Substitutions in a minibinder against a Hymenobacter lipocalin-like protein

A tryptophan on one of the target's strands was the most distinctive residue of this site, offering a broad aromatic face among several tyrosines and a scattering of charged side chains. The target was a lipocalin-like domain-containing protein from Hymenobacter, possibly just one domain of it, and the binder was a 68-residue helical miniprotein. All the structures and binding effects here were computed rather than measured, so they may be mistaken.

Target sequence: MKYLYTTSLLSAALLLTSCGKDSPQPEPQLQGRWHAVSNTAYNFSASGQLISQEETPDNSYYLVITPDSMHYRDIRDGNSWGSNAYTRQGQEISYGRARATIIELTDHTLSLRFQDTGRTPGMPYQEVEDHYSR

Starting binder sequence: SPDLRRRLRRLFRALGFGPPGGLSFENVDEDALEAAAEEAARGVRSGELSQEEAYERFRAAYERLARQ

Modelled complex:
């Protein structure tokens, strides 16, 4: 009785949530306005060994993420630095020719780690993780 | 050179590229390199260049300036 009653209530809740996104979102939203805080550069040898890393403060811009694009804007005057379409599959982002991984996403924090687009076999390369807050 | 790397990273993000971390700026005319990046950016913004064409033009300019 109690188990069957509980299952019935759960099924009804599932039907209600399938009508749209009226229910609470348990997952933080990628979309929004994100203020740049810093970035971490990871420097690798040609063989893929981590040589060094450094974190640099950088609050000179903010990032506006819409459903289908990312927009970089100057923090001082809001002038556009540029924008591109993006797609997301899981934690992987494609933004123009760039590939990035969502390393952290909370209601207040976003970290995006970009691969080196110009990586050349046999050469050192870099990955850069941008850190944002809102 | 840290200033240039920061400015190029900003332009690269605007163009939809990853960081220029694999590029050495040693013995490279930094003003000419930045000018090449800015020209590629103008081409993308105007619609004259695809992102791929802009990257190829920038990379070709870099290789000429870096002289191996």

At the start, the binder's first helix laid Arg10 and Ala14 against that tryptophan, the target's Trp81, while binder Arg13 paired with the target's Asp130. The following loop ran along the target's Arg97 and its stretch from Phe114 to Thr117, and the third helix also reached Arg97. Each mutant was compared with the baseline, meaning the best design up to that point.

The first mutant changed binder leucine 15 to arginine, and computed binding went down sharply. Leu15, in the first helix, had only grazed the target's Asn84, and with arginine the binder could not be placed reliably. So slight a contact did not explain the loss, though a charged side chain may have disturbed the binder's own packing. The starting design remained the baseline.

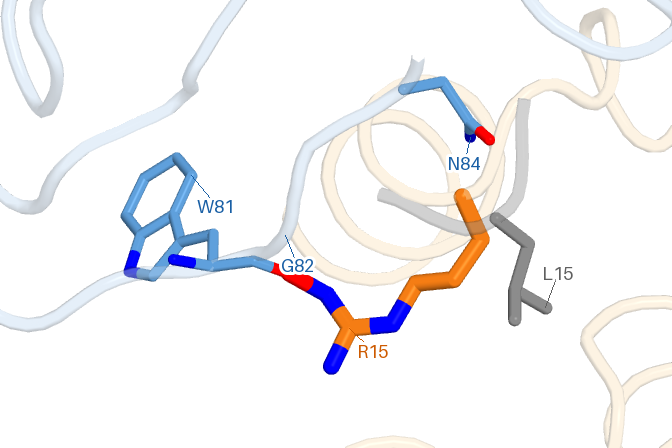
Leucine 15 to arginine near the target's Trp81, Gly82 and Asn84, with the old side chain gray, the new one orange and target residues blue. Throughout, dashed lines are the polar contacts of just the one model drawn; the description keeps to bonds found in a majority of the models.

The next mutant combined glycine 16 to threonine, glutamate 52 to glutamine and tyrosine 55 to lysine. Computed binding fell a long way, and the set was dropped. All three binder residues had met the target's Arg97: Gly16 in the loop through a backbone hydrogen bond, and Glu52 and Tyr55 in the third helix through a salt bridge and packing. No dependable arrangement emerged afterward. Removing a negative charge and adding a positive one beside an arginine was plausibly unfavorable, but no single substitution could be blamed.

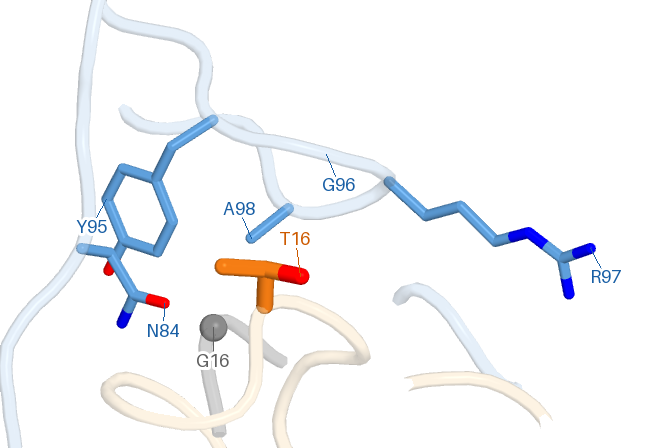
Glycine 16 to threonine, shown with the target's Tyr95, Gly96, Arg97 and Ala98.

With arginine 13 to lysine, computed binding went up. Like the arginine, this first-helix lysine lay against the target's Tyr72, formed a salt bridge with Asp130 and made a backbone hydrogen bond to Tyr95. It also added a hydrogen bond to the target's Tyr61. The compact amine probably fitted among the tyrosines better than a broad guanidinium group, while preserving the charge. This mutant became the baseline.

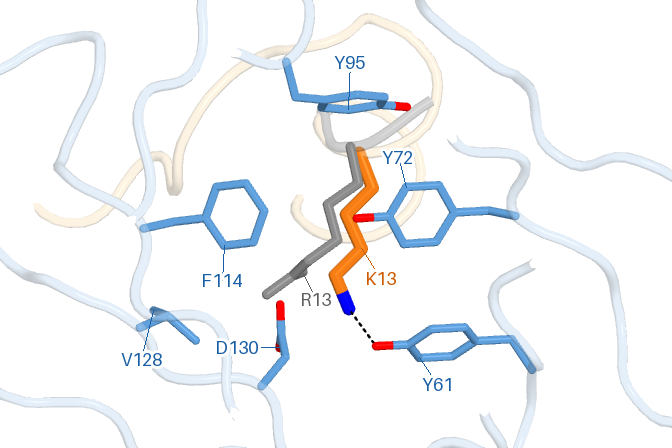
Arginine 13 to lysine among the target's Tyr61, Tyr72, Tyr95 and Asp130.

Next door, alanine 14 to isoleucine sent computed binding far down. The isoleucine kept the backbone hydrogen bond to the target's Asn84 and pressed against Tyr72, Trp81 and Gly82. Meanwhile the binder's Phe17 came off the target's Arg97, and the loop's hydrogen bond to Thr117 moved from Gly18 to Phe17. The branched side chain may have been too big for the space, disturbing the loop despite its added contacts. Alanine stayed.

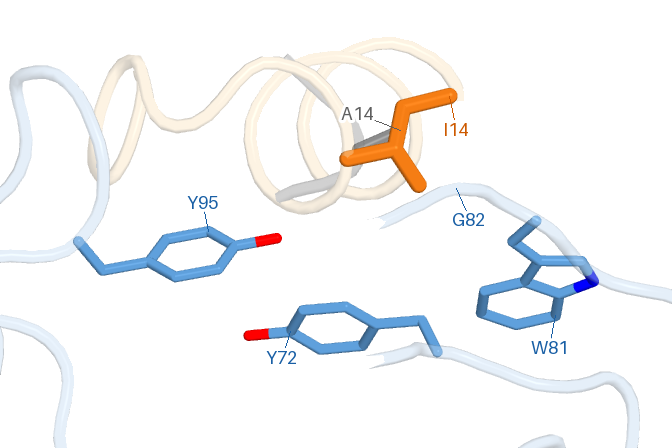
Alanine 14 to isoleucine beside the target's Tyr72, Trp81, Gly82 and Tyr95.

Computed binding went down when glycine 21 was changed to serine. This loop glycine had only brushed the target's Asp116 and Gln126, whereas serine hydrogen-bonded to Asp116 and to the backbone of Gln126. Those gains did not account for the result. Glycine tolerates backbone angles that other residues find costly, and the loop may have needed that freedom. The baseline was unchanged.

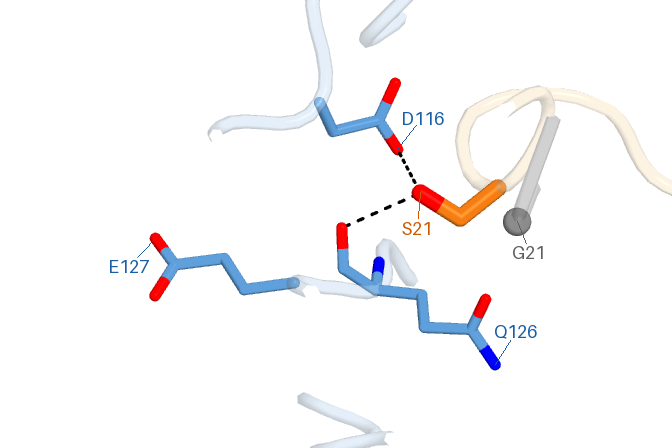
Glycine 21 to serine near the target's Asp116, Gln126 and Glu127.

Another mutant brought together proline 2 to arginine, glycine 18 to serine and glutamate 52 to aspartate, and computed binding went up. Arg2, early in the first helix, formed a salt bridge with the target's Glu54, where proline had made no lasting contact. In the loop, Gly18 had bonded to the target's Thr117 through its backbone, and Ser18 bonded both to Thr117 and to the backbone of Gln115. The shorter Asp52 preserved the salt bridge to Arg97, while binder Pro19 lost its packing against Gln115 and Asp116. The added polar contacts may have helped, but the credit could not be divided. All three substitutions entered the baseline.

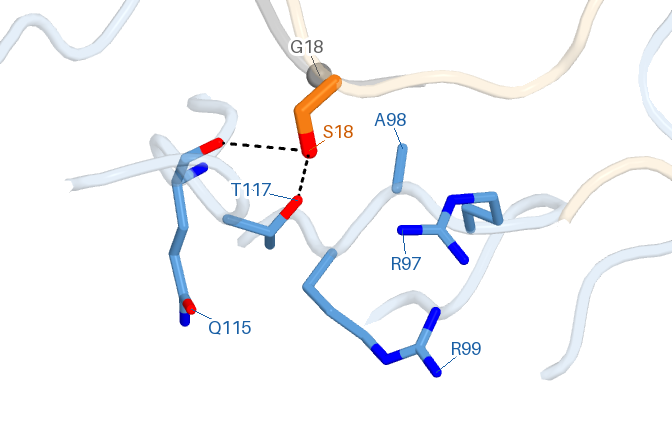
Glycine 18 to serine, shown with the target's Arg97, Ala98, Gln115 and Thr117.

Combining arginine 9 to tyrosine, alanine 14 to valine and proline 19 to lysine drove computed binding steeply down. Binder Arg9, in the first helix, had hydrogen-bonded to the target's Asn39, but tyrosine found no stable partner. Val14 kept the backbone bond to Asn84 and leaned on Trp81. Pro19 had rested on the target's Phe114 and Val128, while lysine only skimmed nearby polar residues. The whole binder shifted as well, leaving the individual effects unclear, and none of these substitutions was kept.

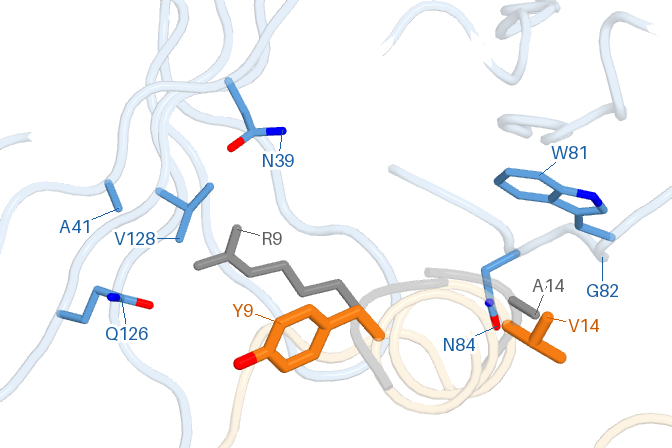
Alanine 14 to valine and arginine 9 to tyrosine, with the target's Asn39, Trp81, Asn84 and Val128.

Glycine 21 to serine was then made on the newer baseline, and computed binding went down by a large margin. Serine again turned a glancing contact with the target's Asp116 into a hydrogen bond, this time without the bond to Gln126. Losses in both backgrounds supported the inference that glycine's flexibility mattered more than an extra polar contact, and glycine was retained.

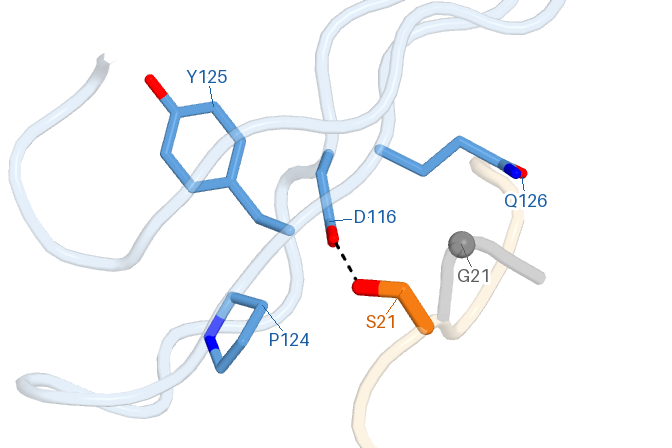
Glycine 21 to serine beside the target's Asp116, Pro124, Tyr125 and Gln126.

A large drop in computed binding followed arginine 9 to histidine. The histidine sat against the target's Val128 but gave up the hydrogen bond to Asn39, and binder Gln51 lost contact with the target's Arg97. Like the earlier tyrosine, this ring may have lacked the flexible reach that let arginine find a polar partner. The baseline kept Arg9.

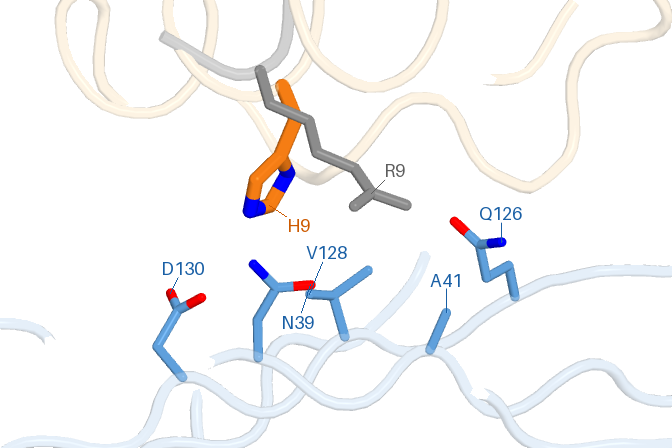
Arginine 9 to histidine near the target's Asn39, Gln126, Val128 and Asp130.

For phenylalanine 17 to isoleucine, computed binding went up. The loop phenylalanine had lain against the target's Arg97, while isoleucine had no persistent target contact. The gains appeared along the binder's first helix, where Arg6 met the target's Thr56, and Arg10 formed a salt bridge with Asp58 and a hydrogen bond to Ser60. In exchange, Lys13 lost its packing against Tyr61 and its backbone bond to Tyr95, and Ala14 lost its backbone bond to Asn84. Removing the ring perhaps let the helix settle more favorably. This mutant became the baseline.

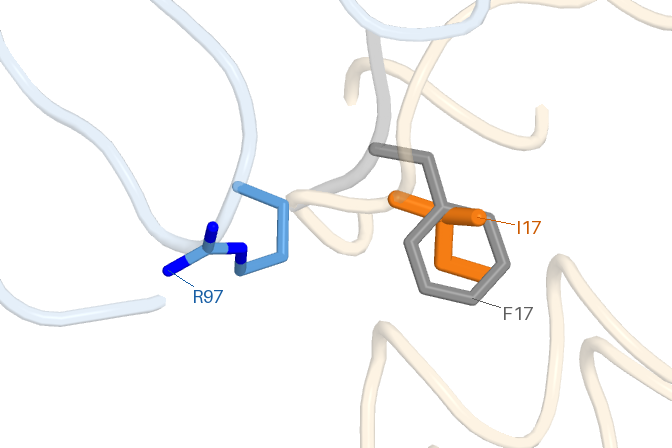
Phenylalanine 17 to isoleucine, shown with the target's Arg97.

Changing alanine 14 to glutamine took computed binding a long way down. In this baseline, Ala14 nestled against the target's Tyr72 and Trp81, with backbone hydrogen bonds to Ser83 and Tyr95. Glutamine instead touched Trp81 and Gly82 and bonded to the Trp81 backbone. The binder moved, regaining some older contacts but losing those of Arg6 with Thr56, Arg9 with Val128 and Arg10 with Asp58. The longer side chain apparently pushed the helix out of place, and it was not kept.

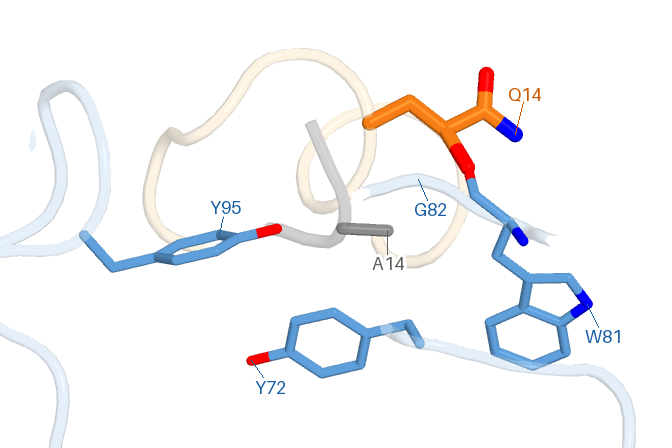
Alanine 14 to glutamine beside the target's Tyr72, Trp81, Gly82 and Tyr95.

Leucine 15 to isoleucine made computed binding go down. Both side chains made only faint contact around the target's Trp81, Gly82 and Tyr95. Elsewhere, Arg2 regained a salt bridge with Glu54 and the loop added backbone hydrogen bonds, but Pro19 left the target's Asp116 and Tyr55 left Gly118. Branching close to the backbone may have altered how the helix and loop fitted together. Leucine stayed.

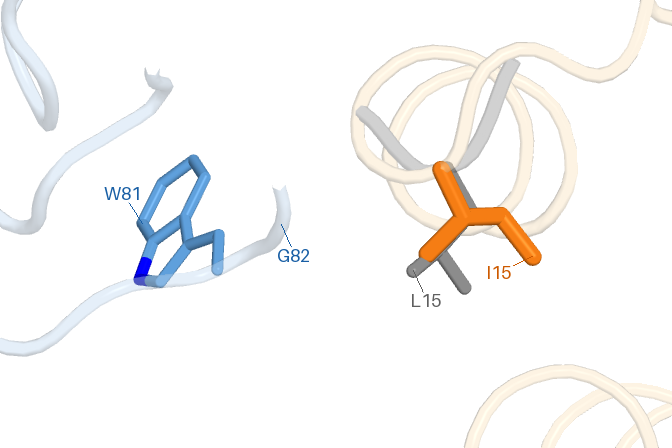
Leucine 15 to isoleucine near the target's Trp81 and Gly82.

A mutant with arginine 5 to lysine, leucine 15 to alanine and proline 19 to methionine saw computed binding go down heavily. Lys5 stayed at the fringe of the target's Gln126, as arginine had, and Ala15 only grazed Asn84. Met19 lost proline's close contact with Asp116. In the third helix, Asp52 no longer rested against the target's Arg97, and Tyr55 lost its hold on Gly118. Losing leucine's bulk or proline's rigidity could have loosened the binder, but the effects were inseparable. The set was discarded.

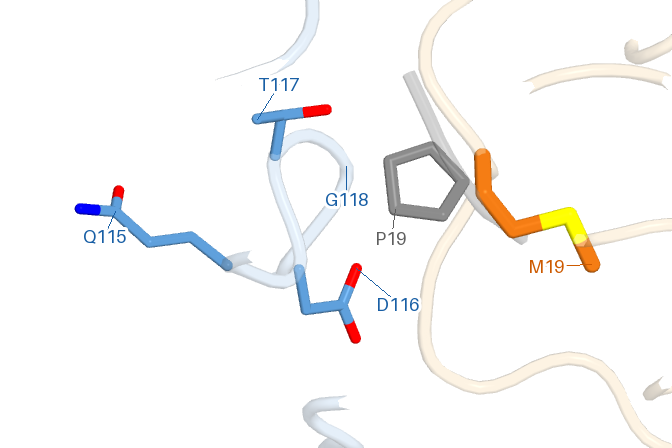
Proline 19 to methionine, shown with the target's Gln115, Asp116, Thr117 and Gly118.

Computed binding went far down with leucine 15 to tryptophan. Where leucine had hardly engaged the target, tryptophan hydrogen-bonded to the backbone of Trp81 and used its own backbone to bond to Asn84. Binder Gly16 gained a backbone bond to Ala98, but Pro19 came away from Asp116 and Gln51 from Arg97. Since charged, branched and larger replacements had each lost on their own, leucine's shape probably served the binder's fold. It remained in the baseline.

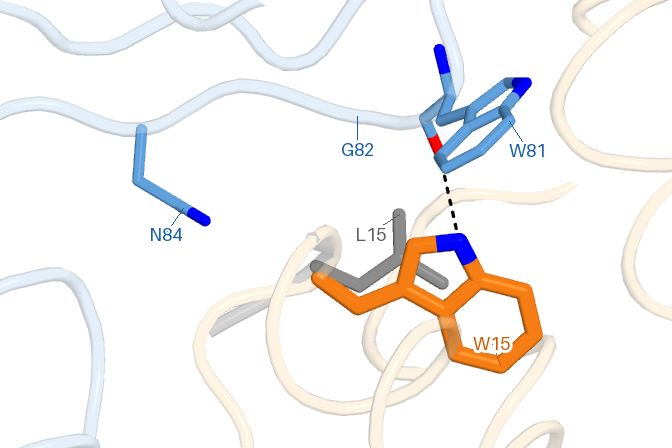
Leucine 15 to tryptophan beside the target's Trp81, Gly82 and Asn84.

Alanine 14 to lysine produced a steep fall in computed binding. Alanine's snug fit against the target's Tyr72 and Trp81 gave way to a complex with no trustworthy arrangement. A long, charged side chain was presumably hard to accommodate there, in keeping with the other enlargements at this position. Alanine was retained.

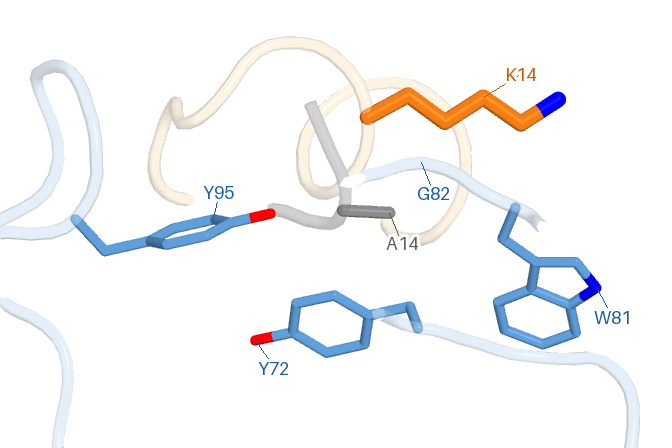
Alanine 14 to lysine, shown with the target's Tyr72, Trp81, Gly82 and Tyr95.

With arginine 5 to methionine, computed binding went down. This first-helix arginine had only brushed the target's Gln126, and methionine made no consistent contact. Binder Pro19 also lost its packing against Asp116. These small changes did not clearly explain the result, although losing a positive charge near an acidic surface may have contributed. The substitution was dropped.

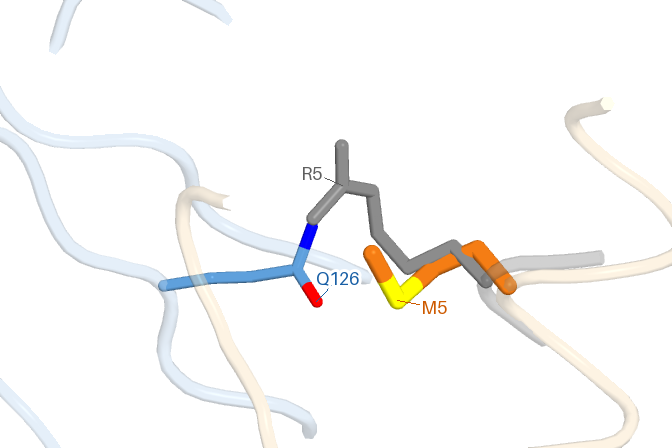
Arginine 5 to methionine near the target's Gln126.

The best design overall was therefore the phenylalanine 17 to isoleucine mutant, which also carried proline 2 to arginine, arginine 13 to lysine, glycine 18 to serine and glutamate 52 to aspartate. Its computed binding was far above that of the starting design, and its interface was predicted with confidence.

Final binder sequence: SRDLRRRLRRLFKALGISPPGGLSFENVDEDALEAAAEEAARGVRSGELSQDEAYERFRAAYERLARQ

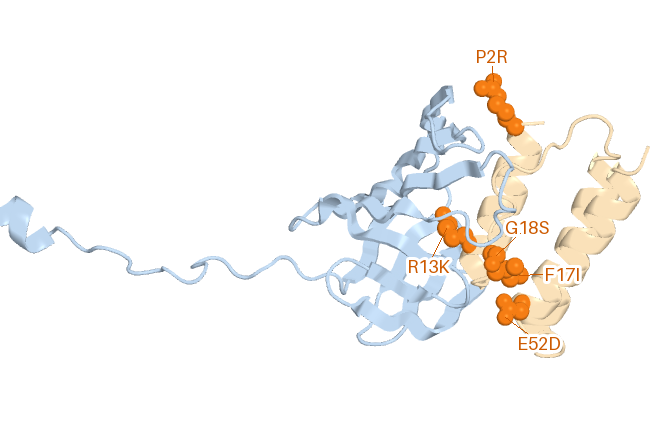
The whole final complex, with the target pale blue, the binder pale orange and side chains that differ from the start as orange spheres.

The predictions favored a first helix with long, basic side chains around one very small residue. Binder Arg6 met the target's Thr56, Arg9 reached Gln126 and Val128, and Arg10 engaged Asp58, Ser60 and Trp81. Lysine was preferred at 13, lying against Tyr72 and Phe114 while bonding to Tyr61 and Asp130. Alanine at 14 sat close against Tyr72 and Trp81.

In the loop, the favored design used Gly16 to bond to the target's Arg97 backbone, Ser18 to bond to Thr117, and Pro19 and Gly22 to meet Asp116, with isoleucine preferred over phenylalanine at 17. Its third helix offered Gln51 and an acidic Asp52 to the target's Arg97, Tyr55 to Gly118 and Arg59 to Thr120. The predictions argued against anything larger than alanine at 14, a ring at 9, serine at 21, methionine at 5 and replacing Leu15, even when the new side chain added contacts of its own.